A tryptophan in a loop stands out at this site on DNA polymerase III subunit psi from Aliivibrio, the target of an 83-residue minibinder.

Target sequence: MPQQALQFLNEMDISVWQVRQTSYFPALENTTLSLPETCQLLFVAPAIPTERDAFLFGKVLASMKLSPEQALFLSSESLEYIGEHHLDWCWFSGVSTTELEGVKILTSPLLSEMHSNTQSRRDLWRQICSYDN

Starting binder: NLSEKEKEKLSKLILKELKEILKRIESAEGNLEARRVMYSQLITQFVVYAPKFSEKHLKETEKIIKKAKKELKKVEKELKKLQ

A model of the two together, with the target as the first chain:
Amino acid sequence: MPQQALQFLNEMDISVWQVRQTSYFPALENTTLSLPETCQLLFVAPAIPTERDAFLFGKVLASMKLSPEQALFLSSESLEYIGEHHLDWCWFSGVSTTELEGVKILTSPLLSEMHSNTQSRRDLWRQICSYDN
Amino acid sequence: NLSEKEKEKLSKLILKELKEILKRIESAEGNLEARRVMYSQLITQFVVYAPKFSEKHLKETEKIIKKAKKELKKVEKELKKLQ
Repeated sequence: MPQQALQFLNEMDISVWQVRQTSYFPALENTTLSLPETCQLLFVAPAIPTERDAFLFGKVLASMKLSPEQALFLSSESLEYIGEHHLDWCWFSGVSTTELEGVKILTSPLLSEMHSNTQSRRDLWRQICSYDN
Repeated sequence: NLSEKEKEKLSKLILKELKEILKRIESAEGNLEARRVMYSQLITQFVVYAPKFSEKHLKETEKIIKKAKKELKKVEKELKKLQ
């Protein structure tokens, strides 16, 4: 039993965390996700940030005056199942951008590609500032 | 669609993976901000997905999240001291 599920996990080409959120809960694919009222930013990426990526992610949120509990990670595939929400921002990192009505859109490379790329961090900051008018 | 037995098996595996993620956060070297972010994301993800867990494993998962909330408070207190 555990070995069969581990084999299923090993055949996926996405992060274990993302696989667990998507592949292990098929009912999620057929139901609407209600986001917590505190969720102001949706982070759409192939994997949840860890280690250095989590640090950079947290620094970006702080610059936007957001705490980590105000952000939620989702895969691109889960985006269409979002129902009720109070999002201000949707940040697409290393994935295709999609418009969300009434939500400010940010686009960047993968977090892992931004650590050594000052221009990518500056470009993200410029996008954030562009919405301040 | 998954049977109730398949849901139980997957919930057990997800619980094992949550424990492993928690250990990775605890073993991560040095960075309080990264740990704060990872604990917060683990808790937020649980809130969104908790209604989909089997009842058998929900209680144990809630204990793990309660521990993560405790650790998050400790990290936040340590971060305030550095400010």

All structures and binding effects described here are computed predictions, and none has been measured. Each variant is compared with the parent sequence, the best design up to that point.

## E33L with Q45N

Binder Glu33 and Gln45, both in helix 2, become leucine and asparagine. Their contacts are unknown, because the starting design cannot be placed reliably on the target. The variant scores below the parent sequence. Its placement is also uncertain, so contacts offer no explanation.

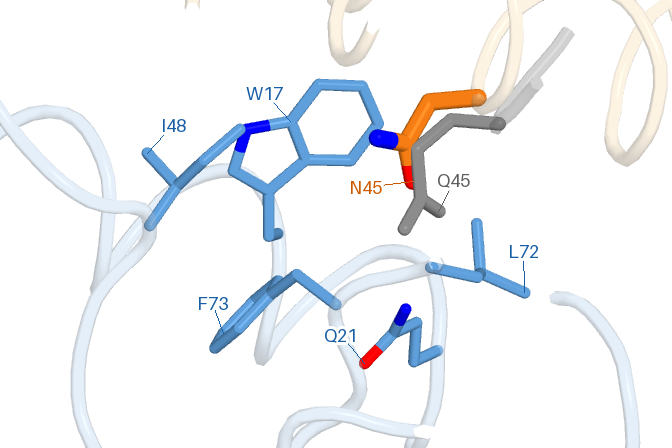
Q45N near target Gln21, Ile48 and Phe73, with the old side chain gray, the new one orange and target residues blue. Each close-up shows one of several predicted models, with close polar atoms joined by dashes; a bond that most other predictions lack is treated as absent in the text.

## Q41K

Lysine replaces binder Gln41, another helix 2 residue with no assignable partners. This scores below the parent sequence, again with no dependable structure to show why.

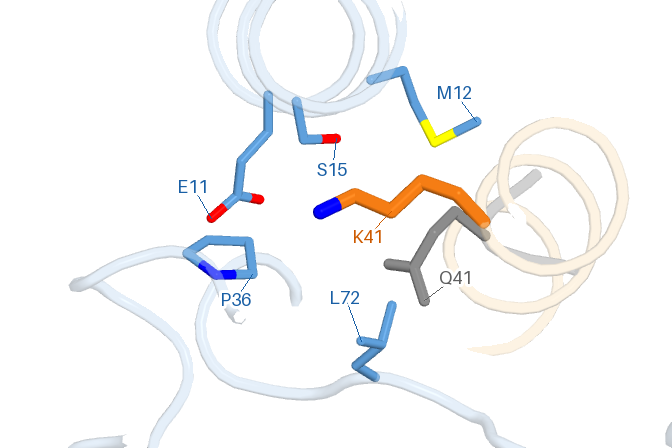
Q41K with target Pro36 and Leu72, the old binder laid onto the new pose.

## T44N with Y49L

Binder Thr44 and Tyr49 in helix 2, their contacts likewise unknown, become asparagine and leucine. The pair scores far above the parent sequence and is carried forward.

The binder now has a well-defined placement. Asn44 rests against target Pro36 and hydrogen-bonds to the backbone of Glu69 and Ala71, while Leu49 meets target Phe25. Directional backbone bonds and a nonpolar contact could both help seat the helix, and neither change can be credited alone.

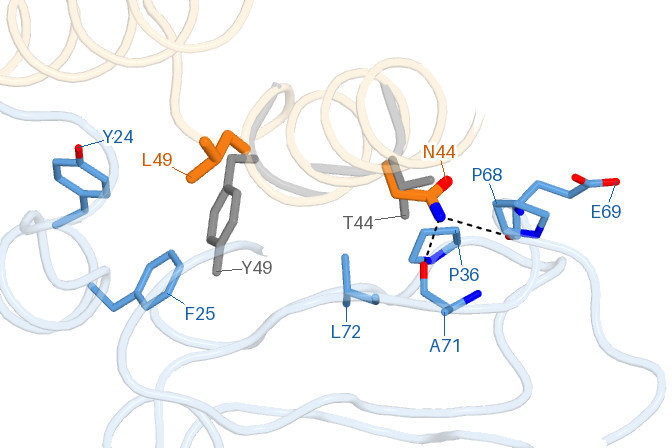
T44N and Y49L with target Phe25, Pro36, Glu69 and Ala71.

## R36H

Binder Arg36, in helix 2 against target Pro68, becomes histidine. The variant scores about level with the parent sequence and is not kept. Histidine retains the proline contact, which apparently does not require arginine. Elsewhere, binder Leu10 loses touch with target Leu28.

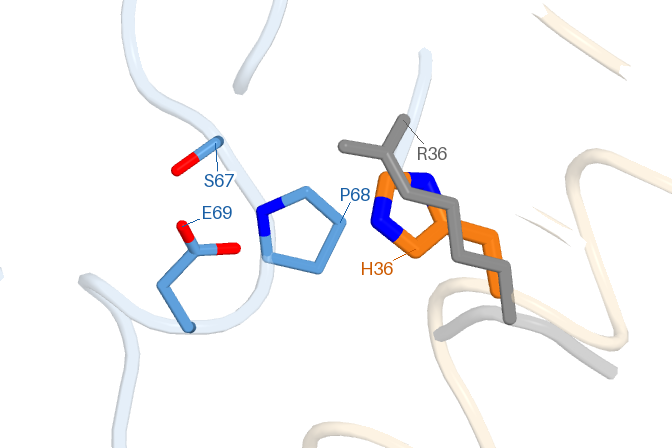
R36H beside target Ser67, Pro68 and Glu69.

## L49F

Phenylalanine replaces binder Leu49, the partner of target Phe25. Scoring far above the parent sequence, this variant takes its place.

The ring lies against target Gln21, Tyr24 and Leu33, and probably fills that space better than leucine can. Binder Glu33 also gains a salt bridge to target Lys59, while binder Lys52 leaves target Leu28, so the effect may not be wholly local.

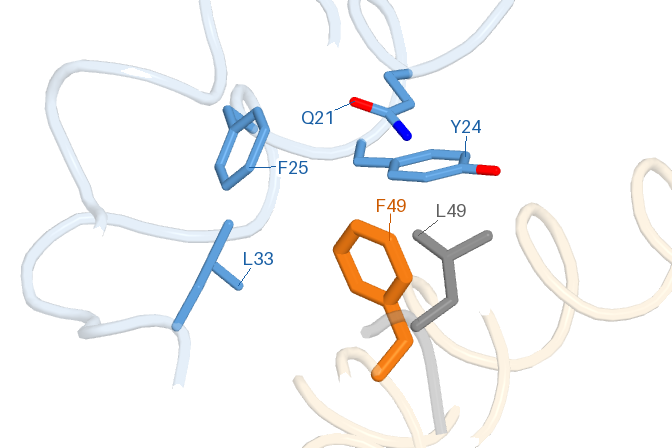
L49F among target Gln21, Tyr24, Phe25 and Leu33.

## R36H in the Phe49 background

Binder Arg36, still touching target Pro68, again becomes histidine. The two sequences score about alike, and arginine stays. The proline contact survives, although binder Phe49 parts from target Gln21. Either side chain seems adequate here.

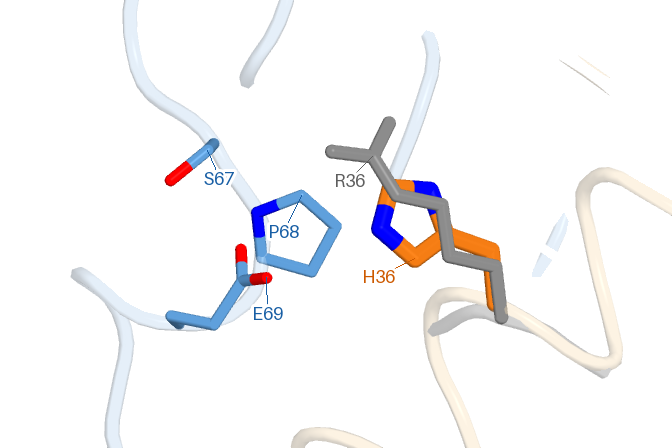
R36H with target Ser67, Pro68 and Glu69.

## R24F

Binder Arg24 in helix 1 lies along target Trp17, Thr50 and Glu51 and forms a salt bridge with the glutamate. With phenylalanine in its place, the variant scores far below the parent sequence.

The ring only grazes target Leu9 and Glu51, and binder Lys52 loses a hydrogen bond to target Thr31. The likely problem is that a rigid, neutral ring reproduces neither arginine's charge pairing nor its flexible reach.

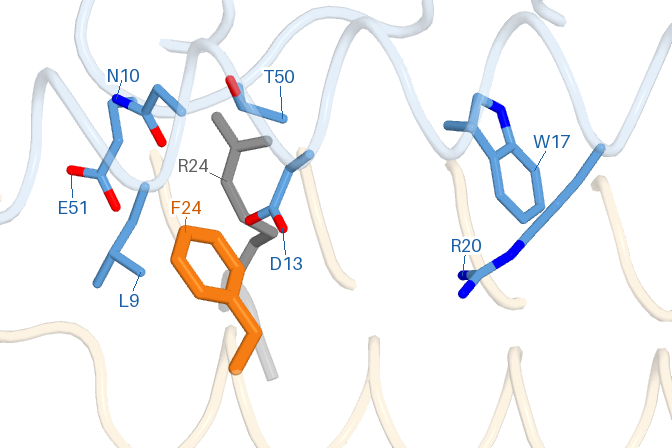
R24F with target Leu9, Trp17, Thr50 and Glu51.

## Q45L

Leucine replaces binder Gln45, which touches target Ile48 and hydrogen-bonds to Gln21 and the backbone of Phe73. The change scores below the parent sequence.

Leucine merely brushes target Ile48, Leu72 and Phe73. Binder Glu17 also loses its hydrogen bond to target Tyr24, and binder Phe49 its contact with Gln21. Despite the nonpolar neighbors, this position appears to need an amide to pair with the target's polar groups.

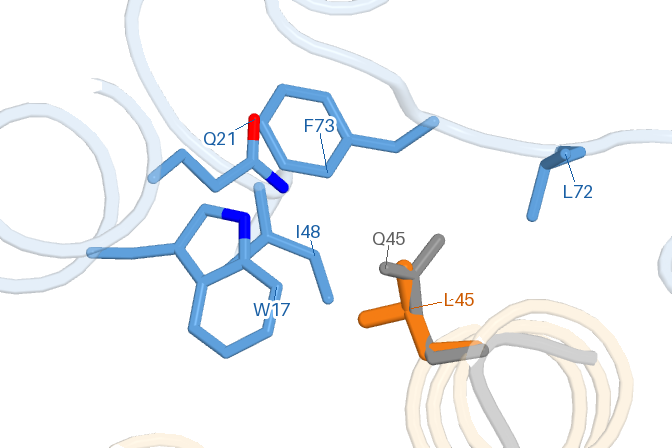
Q45L with target Gln21, Ile48, Leu72 and Phe73.

## A34S with R36H

In helix 2, binder Ala34, against target Phe55, becomes serine, and Arg36, against target Pro68, becomes histidine. Together they score below the parent sequence.

Ser34 hydrogen-bonds to the backbone of target Glu51, and His36 keeps Pro68 while bonding to Glu69. Since R36H alone is neutral in this background, serine is the likelier cause. New hydrogen bonds must compete with water and may not repay the lost contact with Phe55.

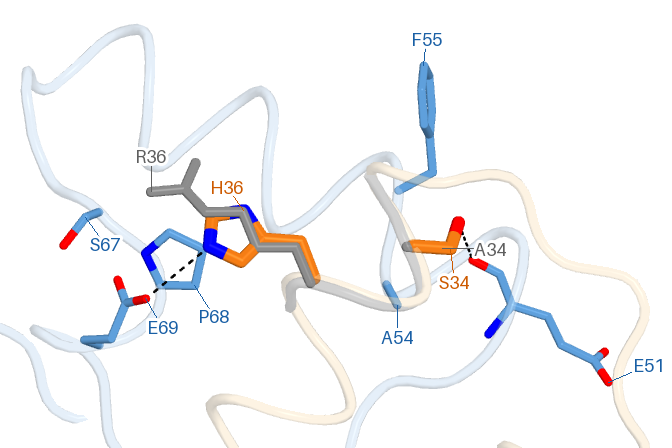
A34S and R36H with target Glu51, Phe55, Pro68 and Glu69.

## I21M

Binder Ile21 in helix 1 contacts target Trp17 and Ile48. Methionine here scores roughly even with the parent sequence and is not adopted. It reaches the same partners, suggesting an equivalent hydrophobic fit.

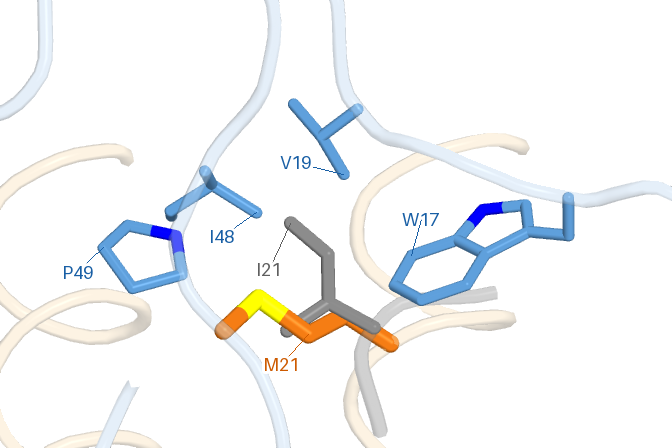
I21M with target Trp17, Val19 and Ile48.

## M38I

Isoleucine replaces binder Met38, which sits in helix 2 against target Thr50 and Ala54. The result scores below the parent sequence.

Both contacts persist, but binder Glu33 loses its salt bridge to target Lys59, and binder Gln45 and Phe49 lose target Ile48 and Gln21, respectively. Branching close to the backbone may disturb how the helix sits.

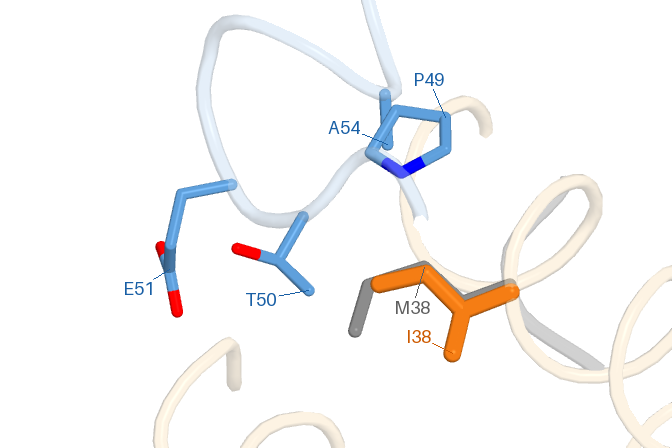
M38I beside target Thr50 and Ala54.

## E76D

Binder Glu76 in helix 3, close to the like charge of target Glu69, is shortened to aspartate. The variant scores on a par with the parent sequence, which is retained. Asp76 has no persistent target contact, so any repulsion relieved is probably minor.

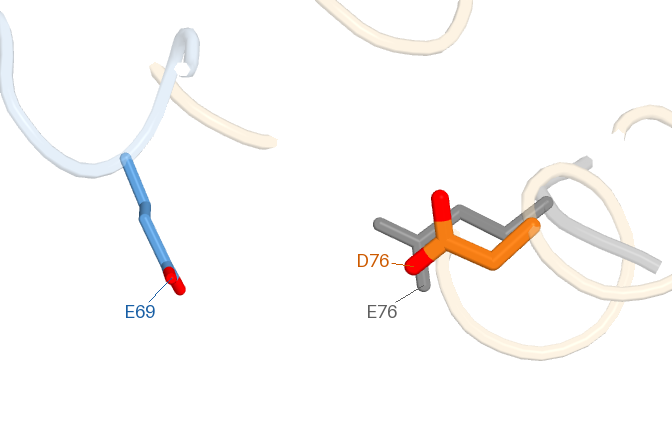
E76D with target Glu69.

## I21L

Leucine replaces binder Ile21, the neighbor of target Trp17 and Ile48. This change scores above the parent sequence and is carried forward.

Leu21 keeps Ile48 and trades Trp17 for Val19. Binder Leu2 gains contact with target Thr31 and binder Phe49 with target Leu28, while binder Lys52 loses its hydrogen bond to Thr31. Isoleucine and methionine are also hydrophobic, so leucine's advantage probably lies in its shape.

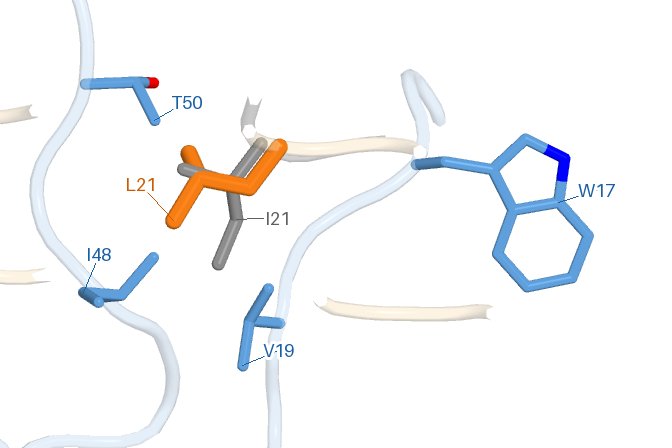
I21L with target Trp17, Val19 and Ile48.

## M38F with Q41M

Binder Met38, against target Thr50 and Ala54, becomes phenylalanine. Binder Gln41, which touches target Ile48 and hydrogen-bonds to the backbone of Pro68, Ala71 and Phe73, becomes methionine. The combination scores far below the parent sequence.

The binder shifts, with Phe38 meeting target Pro49, Thr50 and Glu51, and Met41 meeting target Pro49, Phe57 and Phe73. Binder Ser40 gains target Glu69, but helix 1 loses contacts with target Val19, Tyr24 and Leu28. Added bulk and lost backbone bonds may both contribute.

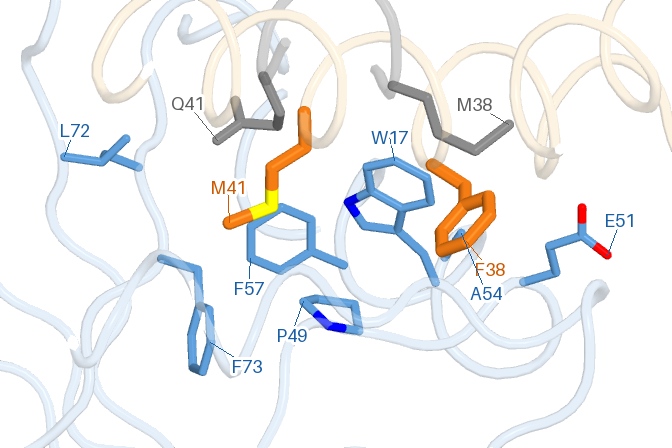
M38F and Q41M with target Pro49, Glu51, Phe57 and Phe73.

## I14A with Q41P

Alanine replaces binder Ile14, a helix 1 partner of target Tyr24, and proline replaces the backbone-bonding binder Gln41. This variant scores far below the parent sequence and can no longer be placed reliably. Proline removes the side-chain amide and tends to distort helices, while alanine offers Tyr24 less surface, but their effects cannot be separated.

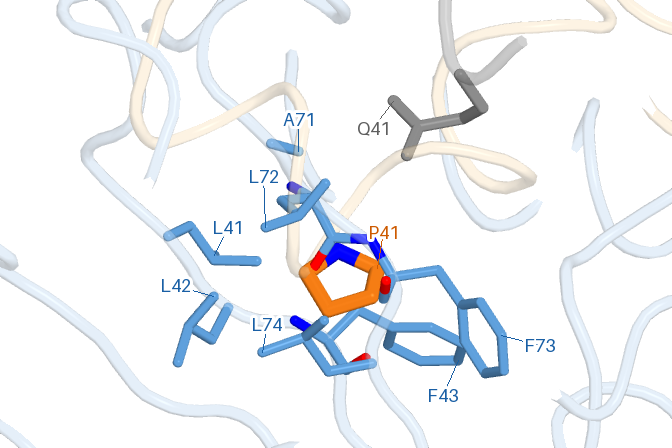
Q41P with target Ala71, Leu72 and Phe73, the variant laid onto the earlier design's pose.

## Q41M

Binder Gln41, with its Ile48 contact and bonds to the target backbone, now changes to methionine alone. The variant scores below the parent sequence.

Methionine touches target Ile48, Pro49, Phe57, Leu72 and Phe73. Elsewhere, binder Gln45 and Lys52 gain contacts, while Leu21, Arg24 and Asn44 lose some. Broader nonpolar contact apparently cannot replace the backbone hydrogen bonds. The drop is smaller than with M38F included, suggesting that Phe38 adds its own cost in that pair.

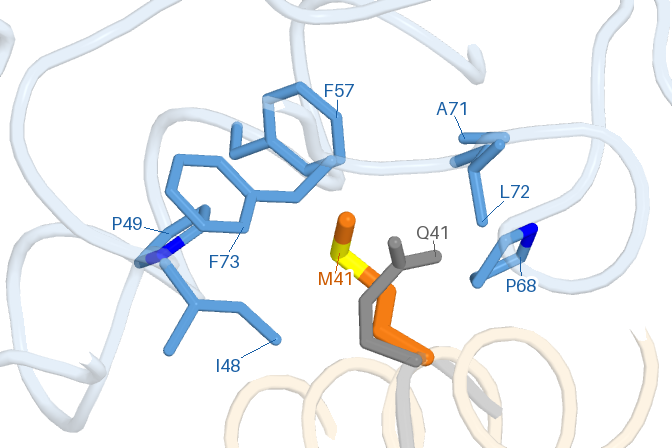
Q41M with target Ile48, Phe57, Pro68, Ala71 and Phe73.

## What the predictions favor

The best design carries I21L, T44N and Y49F, and scores far above the start.

Final binder: NLSEKEKEKLSKLILKELKELLKRIESAEGNLEARRVMYSQLINQFVVFAPKFSEKHLKETEKIIKKAKKELKKVEKELKKLQ

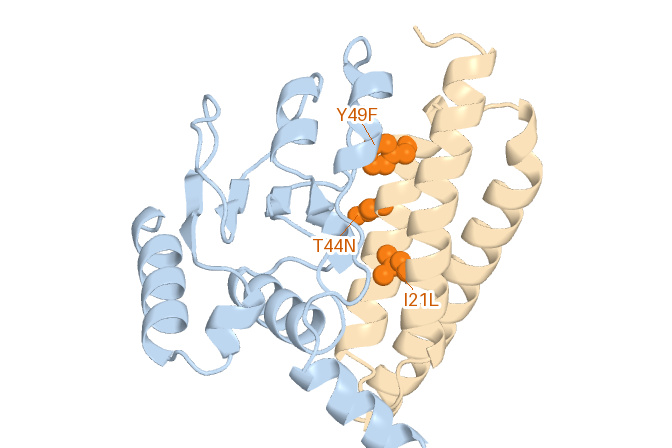
The final complex, with the target pale blue, the binder pale orange and the side chains of I21L, T44N and Y49F as orange spheres.

The predictions favor a row of amides on binder helix 2, with Gln41, Asn44 and Gln45 hydrogen-bonding to the target backbone between Pro68 and Phe73. Single changes support the glutamines, whereas Asn44 is tested only in a pair.

Around this polar center, the modelled interface prefers well-fitted hydrophobic side chains: phenylalanine at binder position 49 against target Tyr24 and Leu33, leucine at 21 against Val19 and Ile48, flexible methionine at 38 against Thr50 and Ala54, and probably alanine at 34 against Phe55. Binder Arg24 supplies a long, positive partner for target Glu51. Positions 36 and 76 tolerate the changes tried.

For predicted binding, avoid replacing the glutamines or Arg24 with nonpolar residues, even where that adds contacts. Branched or aromatic side chains at position 38 and proline within helix 2 also look unfavorable.